An arginine on a loop near the end of the chain puts a positive charge on a site otherwise rich in hydrophobic side chains. It belongs to our target, a SPOR domain-containing protein from Piscirickettsiaceae. The binder is an antibody Fv.

Target sequence: MKLLKKFGLAILGLLGASHAQAYLYGCELVAQMAGPAYEIRNQRVASLLIPEQLPSEFQLTLLEQNGGWFIYQADTEWFSKTTCGPIIKQDRSQKAYEFSPVLFNRQTGMSAVINGSFLIKTYKEADIDKIAEQYGFVKVTQLPNRFTAIFDVKPQTSYDELLQRLDRDKNIQVAAPLLSEPRYRLR

Starting design: VH: QVQLVQSGAEVKKPGASVKVSCKGSGYVFAAYNIHWVRQAPGQRLEWIGEIGPVFKETKYNQKFKGRVTLTVDISASTAYMELSSLRSEDTAVYYCARAVQRHDLLWFDIWGQGTLVTVSS VL: DVVMTQSPLSLPVTPGEPASISCRSSQSLVNYIGLNLLNWYLQKPGQSPQLLIYGASNRFSGVPDRFSGSGSGTDFTLKISRVEAEDVGVYYCMQDKQGPYTFGQGTKVEIK

Here is the predicted structure of the unmutated complex.
Amino acid sequence: MKLLKKFGLAILGLLGASHAQAYLYGCELVAQMAGPAYEIRNQRVASLLIPEQLPSEFQLTLLEQNGGWFIYQADTEWFSKTTCGPIIKQDRSQKAYEFSPVLFNRQTGMSAVINGSFLIKTYKEADIDKIAEQYGFVKVTQLPNRFTAIFDVKPQTSYDELLQRLDRDKNIQVAAPLLSEPRYRLR
Amino acid sequence: QVQLVQSGAEVKKPGASVKVSCKGSGYVFAAYNIHWVRQAPGQRLEWIGEIGPVFKETKYNQKFKGRVTLTVDISASTAYMELSSLRSEDTAVYYCARAVQRHDLLWFDIWGQGTLVTVSS
Amino acid sequence: DVVMTQSPLSLPVTPGEPASISCRSSQSLVNYIGLNLLNWYLQKPGQSPQLLIYGASNRFSGVPDRFSGSGSGTDFTLKISRVEAEDVGVYYCMQDKQGPYTFGQGTKVEIK
């Protein structure tokens, strides 16, 4: 009885919701791993470029700065059609601009950039030194825990897909995407 | 090629004000925060404050709040530090520095040459 | 404010020999990821400070590999494996965990 009642109502909601949500929001795994305070914001985009370096036709409004990242409000959802990764926009002269996806942190009220860096922990210290060569990543820094390091990854199509690949590696204990957030978060 | 060039040395009387300039070149000036650090003779380095060029957001060391004002002119690629109500203990070399922030790490990768401010009665 | 304490304050060295500088903080410099928020700077005589190490252990671009940083939490060390004449000056640690950012007293490294 409980099971049939769940599936009866959930099947109708699940078919509509899972079809739309599964294909519209590619950063769901990243957001879940970041924690319950983090929400996807498909109209927020991040760039290392200031407004003067960006074409006005993109119709971006600067919201905040976050270390080296500038966070913009777009007029439409730019990431609703992508898997979880950077997107390329071209201006009228076909110059390409890269933008990174953004989460919103409800605890701070500020944006968090999915910046293309991953924290990776291996089971064996010797294996952490091999990750860059094995995956074509760039090691950014080693943590004091010599089983753990931060890598800049080269995303292929999606950070969610890369996370699944890393999860299948028997030598990797933890692989987590890093977020760029404001320093000295007091509140 | 990337550099910060500061204004020249100044001699001031107690109670006066000084305004030190810091001009950036060889990089996109507005993309980086500018920090100010001073060094009194024989003393350690002391952080004064920072300014972000785009939002003009300032943060000050509480020791200097009320006497220091940081400003920026993006079109001139220049940051300014003004220190008012000068005292003899404000005699120091004043530096500007470009800050780089990656993840939670922060460092000063480019420093100005320094500006000696001498406060004498 | 985070208090940074260096030792020794004066370090005479013979060229070609190692040198070691200690830096302690009044509170942990570890952030939520596990990074140590500490810089090392060298101020050569008559010059501005120059960055050597960020994140406690990462050499800045162009810094010779004879310089290395280590430590975590509240205790940090800068090592010079073989001191050269150009290494003379005052070495400062700086915490970048919370404002106001604070420096150690400095360690003056001299030849002899």
């Amino acid at each position: 009885m409980k099971l049939l009642k769940k599936f009866g109502l959930a099947i109708l909601g699940l078919l509509g919701a899972s079809h739309a949500q599964a294909y519209l929001y590619g950063c769901e795994l990243v957001a879940q791993m970041a924690g319950p305070a983090y929400e996807i914001r498909n109209q927020r985009v991040a760039s290392l470029l200031i407004p003067e370096q960006l074409p006005s036709e993109f119709q971006l409004t600067l919201l905040e700065q976050n270390g080296g990242w500038f966070i913009y409000q777009a007029d439409t959802e730019w990431f609703s059609k992508t898997t979880c990764g950077p997107i390329i926009k071209q201006d009228r002269s076909q110059k390409a601009y890269e933008f990174s996806p953004v989460l919103f942190n409800r605890q701070t009220g500020m944006s968090a950039v999915i910046n293309g860096s991953f924290l990776i922990k291996t089971y064996k210290e010797a294996d952490i030194d091999k990750i860059a060569e094995q995956y074509g990543f760039v090691k950014v820094t080693q943590l004091p825990n010599r089983f753990t390091a931060i890598f800049d990854v080269k995303p292929q199509t999606s950070y969610d897909e890369l996370l699944q690949r890393l999860d299948r590696d028997k030598n990797i204990q933890v692989a987590a995407p890093l977020l760029s957030e404001p320093r000295y978060r007091l509140r | 090629q990337v550099q910060l060039v500061q204004s020249g040395a100044e001699v001031k009387k107690p109670g006066a004000s000084v305004k030190v300039s810091c001009k950036g070149s060889g990089y996109v000036f507005a993309a980086y925060n500018i920090h100010w650090v001073r060094q009194a003779p024989g003393q350690r380095l002391e952080w004064i404050g920072e300014i972000g060029p785009v939002f003009k957001e300032t943060k000050y060391n509480q020791k200097f709040k009320g006497r220091v004002t940081l400003t920026v002119d993006i079109s001139a690629s220049t940051a300014y530090m003004e220190l008012s109500s000068l005292r003899s203990e404000d005699t120091a070399v004043y530096y500007c520095a470009r800050a780089v922030q990656r993840h939670d790490l922060l460092w000063f990768d480019i420093w100005g040459q320094g500006t000696l401010v001498t406060v004498s009665s | 404010d985070v208090v940074m304490t260096q030792s020794p304050l004066s370090l005479p060295v013979t060229p070609g020999e190692p040198a070691s500088i200690s830096c302690r903080s009044s509170q942990s410099l570890v952030n939520y990821i596990g990074l140590n928020l500490l810089n090392w700077y060298l101020q050569k005589p008559g010059q501005s400070p120059q960055l050597l190490i960020y994140g406690a252990s990462n050499r800045f671009s162009g810094v010779p590999d004879r310089f290395s940083g280590s430590g975590s939490g509240t205790d940090f060390t800068l090592k010079i494996s073989r001191v050269e004449a150009e290494d003379v000056g005052v070495y400062y640690c700086m915490q970048d965990k919370q404002g106001p950012y604070t420096f150690g007293q400095g360690t003056k490294v001299e030849i002899k």

Every structure and binding change here is computed from a model of the interface, not measured. Binder residues carry H: or L: for the heavy or light chain, target residues have no prefix, and numbering is sequential along each chain.

At the start, that arginine, Arg183, pairs with L:Asp96. The heavy chain covers Ile50, Gln53, Phe70 and the strand from Leu62 to Gln65, while CDR-L1 lies against Leu143, Ile150 and Leu178. Each mutant is made from, and compared with, the best design so far, called the working design.

## Mutant 1: L:Q95Y

Which direction does binding move with L:Q95Y?

Prediction: Sharply downward. L:Gln95, in CDR-L3, has no lasting contact with the target, yet with tyrosine there the complex cannot be modelled reliably. The bulky ring may disturb the antibody's own packing around the loop. Glutamine stays.

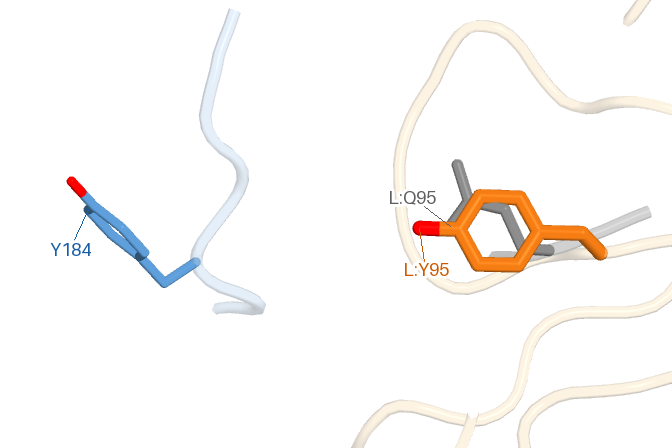
L:Q95Y near Tyr184, with the old side chain in gray, the new one in orange and the target in blue. In every panel, a dashed line is a polar contact in that particular model; some don't hold up in repeat predictions, and the text doesn't count them.

## Mutant 2: H:F55L

What's the binding outcome of H:F55L?

Prediction: No meaningful shift. H:Phe55, in CDR-H2, lies along Leu62, Leu63, Glu64 and Gln65. The smaller, still hydrophobic leucine gives up Leu63, while neighbouring H:Val54 picks up Leu62, so loss and gain may cancel. The working design is unchanged.

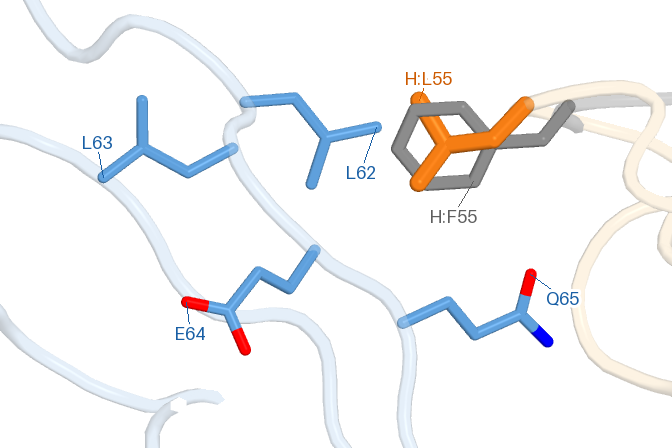
H:F55L beside Leu62, Leu63, Glu64 and Gln65.

## Mutant 3: H:A30G

Say we put H:A30G into the binder. Gain, loss, or no real change in binding?

Prediction: Gain. Alanine and glycine at this CDR-H1 position both only graze Ile50 and Phe70, but H:Val54 now rests against Ile50. Removing the methyl group, or freeing the backbone, may let the heavy chain settle onto this hydrophobic patch. The swap joins the working design.

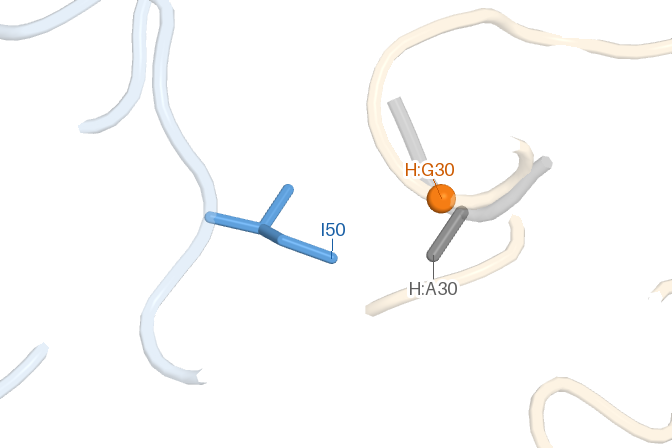
H:A30G near Ile50.

## Mutant 4: H:E50N

After H:E50N, does the binder attach to the target better than before?

Prediction: No, it attaches less well. Neither glutamate nor asparagine at this CDR-H2 position keeps a contact with the target, so contacts do not explain the loss. The negative charge might help indirectly. Glutamate stays.

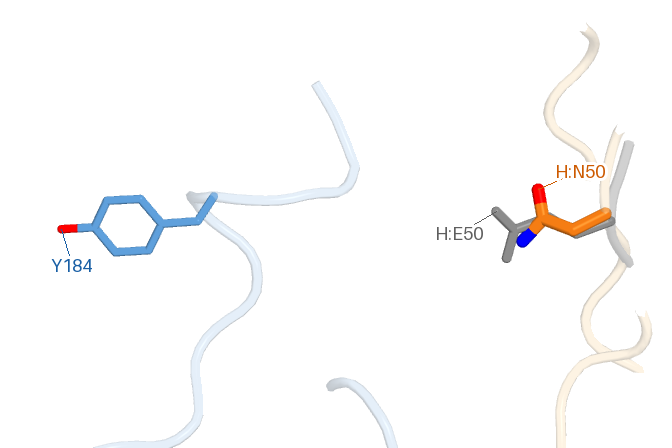
H:E50N with Tyr184.

## Mutant 5: H:A31M

Which way does binding move with H:A31M?

Prediction: Far downward. H:Ala31, in CDR-H1, brushes Leu48, Ile50 and Phe70. Methionine matches their hydrophobic character, but the mutant has no convincing placement on the target. There is probably too little room for so long a side chain. Alanine stays.

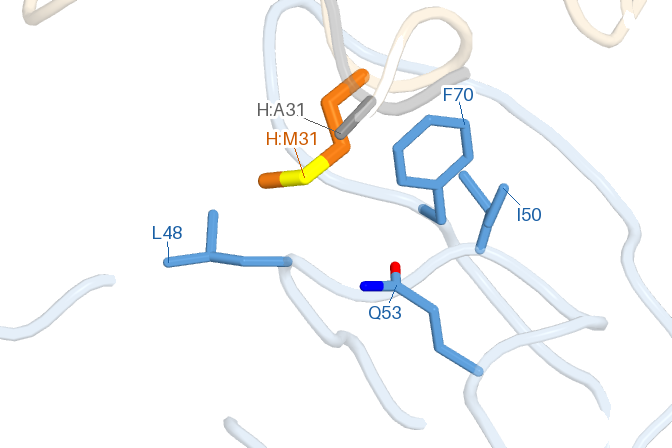
H:A31M among Leu48, Ile50, Gln53 and Phe70.

## Mutant 6: H:V54L

What does H:V54L do to binding?

Prediction: No meaningful shift. Valine and leucine at this CDR-H2 position both sit against Ile50 and Phe70. The patch seems to accept either branched hydrophobic side chain, with no reward for the extra carbon. The working design keeps valine.

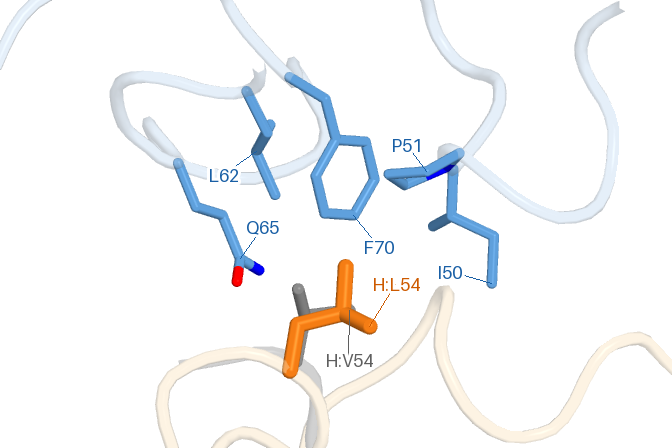
H:V54L with Ile50, Pro51, Leu62, Gln65 and Phe70.

## Mutant 7: L:D96E

Suppose the binder carries L:D96E. Gain, loss, or no real change?

Prediction: Gain. Like aspartate, glutamate in CDR-L3 makes a salt bridge and a backbone hydrogen bond to Arg183. Elsewhere, H:His103 in CDR-H3 gains a contact with Val140. The longer acid may preserve the charge pair while letting nearby loops fit better. This swap is carried forward with H:A30G.

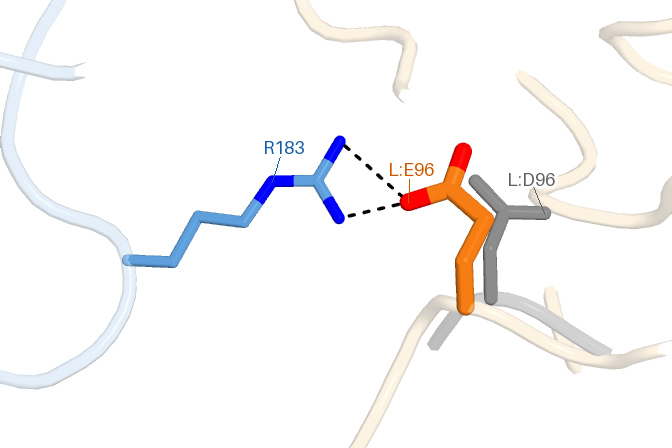
L:D96E beside Arg183.

## Mutant 8: H:F55L

With H:A30G + L:D96E in place, does H:F55L make the binder attach better?

Prediction: Yes, it attaches better. Leucine again keeps Leu62, Glu64 and Gln65 and loses phenylalanine's contact with Leu63, so these contacts do not explain why a previously neutral swap now helps. The two intervening swaps may have altered how CDR-H2 meets the strand, though neither can be singled out. Leucine enters the working design.

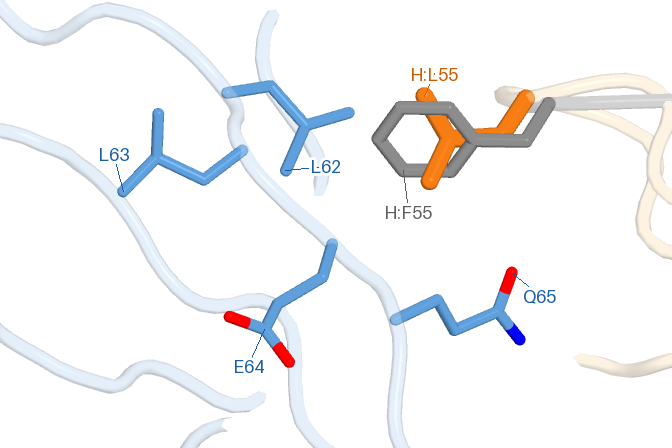
H:F55L along Leu62, Leu63, Glu64 and Gln65.

## Mutant 9: L:K97R

Where does binding go with L:K97R?

Prediction: Nowhere; it stays flat. L:Lys97, in CDR-L3, only skims Arg183. Arginine keeps the positive charge and loses that faint contact, which apparently matters little. Lysine stays.

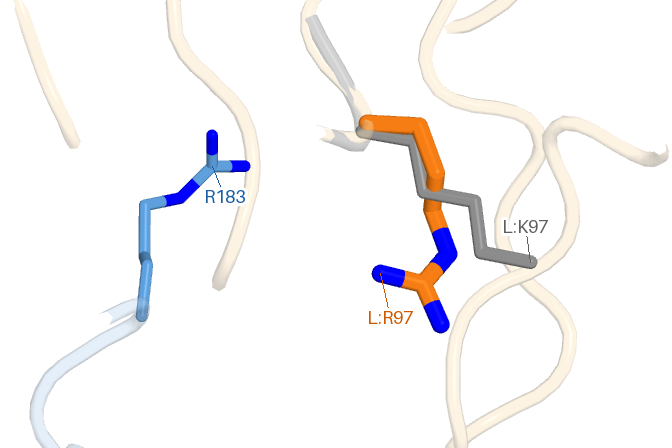
L:K97R near Arg183.

## Mutant 10: H:Y32N

What's the outcome for binding of H:Y32N?

Prediction: No appreciable shift. Neither the aromatic ring nor the small amide holds a target contact, which probably explains why this CDR-H1 position tolerates the change. The swap is not kept.

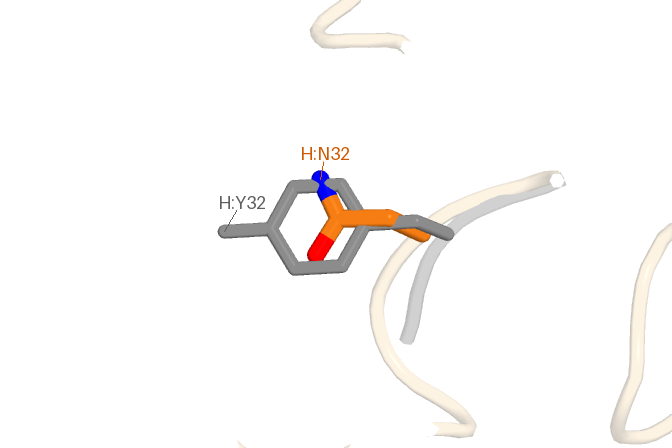
H:Y32N, with no target residue close enough to show.

## Mutant 11: H:V28Y

Say we introduce H:V28Y. Gain, loss, or no real change in binding?

Prediction: A large loss. H:Val28, in CDR-H1, fits against both Ile50 and Gln53, whereas tyrosine retains only Gln53. The ring is probably too large to reproduce valine's compact hydrophobic contact with Ile50. Valine stays.

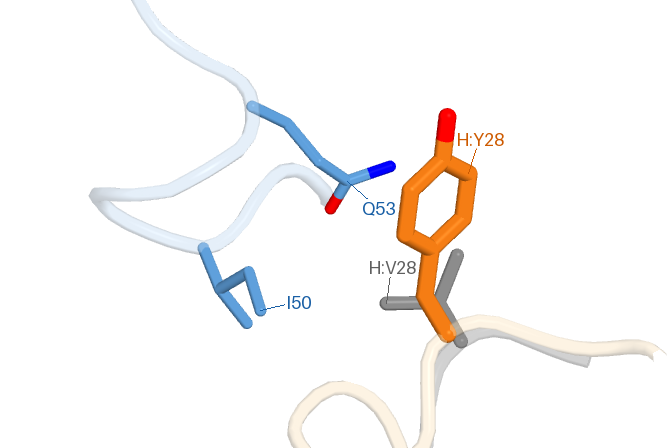
H:V28Y beside Ile50 and Gln53.

## Mutant 12: L:Y101D

Does the binder hold the target better after L:Y101D?

Prediction: No, about as before. L:Tyr101, in CDR-L3, lies against Tyr184 in the starting design but merely grazes Arg183 in the working design. Aspartate forms a salt bridge with Arg183, and the binder shifts on the target. That movement, or the cost of stripping water from the charge, may offset the new bond. Tyrosine stays.

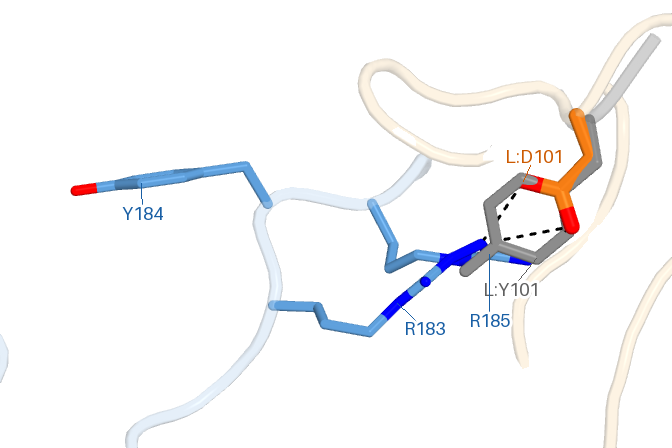
L:Y101D with Arg183, Tyr184 and Arg185.

## Mutant 13: L:Y101L

Which direction does binding take with L:Y101L?

Prediction: It stays level. Leucine loses tyrosine's light touch on Arg183 and finds no stable partner, suggesting that the ring contributes little here. The swap is set aside.

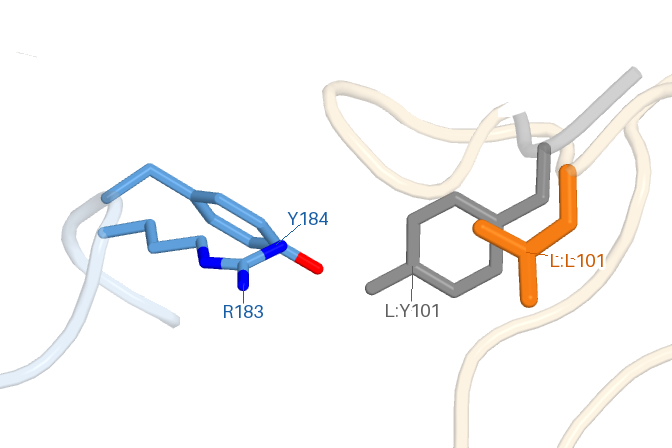
L:Y101L near Arg183 and Tyr184.

## Mutant 14: L:Y101M

What's the binding outcome of L:Y101M?

Prediction: No meaningful shift. Flexible methionine also drops the marginal Arg183 contact without replacing it. Aromatic, acidic and aliphatic side chains fare alike, so the position appears permissive. Tyrosine remains.

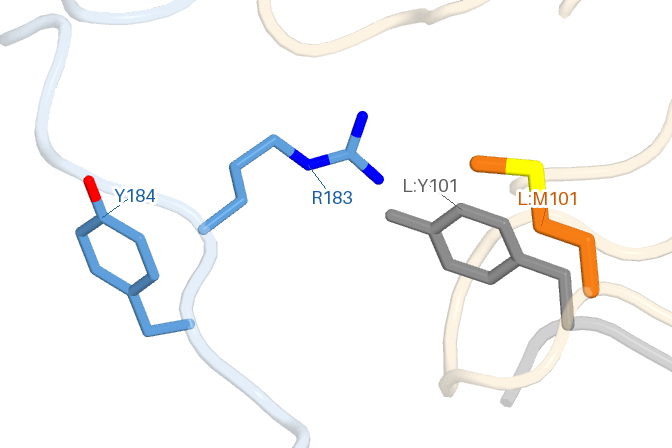
L:Y101M near Arg183 and Tyr184.

## The final design

The best design overall is mutant 8, carrying H:A30G + H:F55L + L:D96E. It is predicted to bind far better than the start, and its interface is modelled with confidence.

Final sequence: VH: QVQLVQSGAEVKKPGASVKVSCKGSGYVFGAYNIHWVRQAPGQRLEWIGEIGPVLKETKYNQKFKGRVTLTVDISASTAYMELSSLRSEDTAVYYCARAVQRHDLLWFDIWGQGTLVTVSS VL: DVVMTQSPLSLPVTPGEPASISCRSSQSLVNYIGLNLLNWYLQKPGQSPQLLIYGASNRFSGVPDRFSGSGSGTDFTLKISRVEAEDVGVYYCMQEKQGPYTFGQGTKVEIK

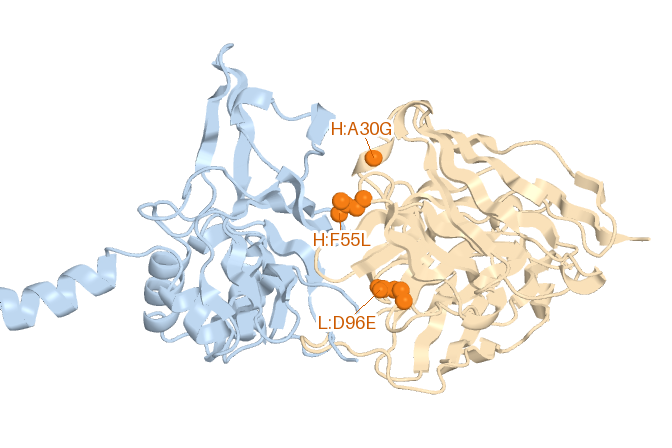
The final complex, with the target pale blue, the binder pale orange and side chains that differ from the start as orange spheres.

## What this target wants

The predictions favor compact side chains around Ile50 and Phe70: valine at H:28, glycine at H:30, alanine at H:31, and valine or leucine at H:54. They favor glutamate over aspartate at L:96 as the partner for Arg183. With the other two swaps present, they also prefer leucine to phenylalanine at H:55, against the Leu62 to Gln65 strand.

The modelled interface also rests on positions not varied here. Hydrophobic L:Ile33 meets Leu178, and L:Leu35 meets Leu143 and Ile150. Polar H:Asn33, H:His103 and L:Asn58 form hydrogen bonds with Gln65, Ser117 and Thr141, respectively.

The predictions argue against bulk at H:28 and H:31, and for keeping L:Gln95 and H:Glu50, even though neither holds the target directly. They show little to gain from the swaps tried at H:32, L:97 and L:101, including a second salt bridge to Arg183.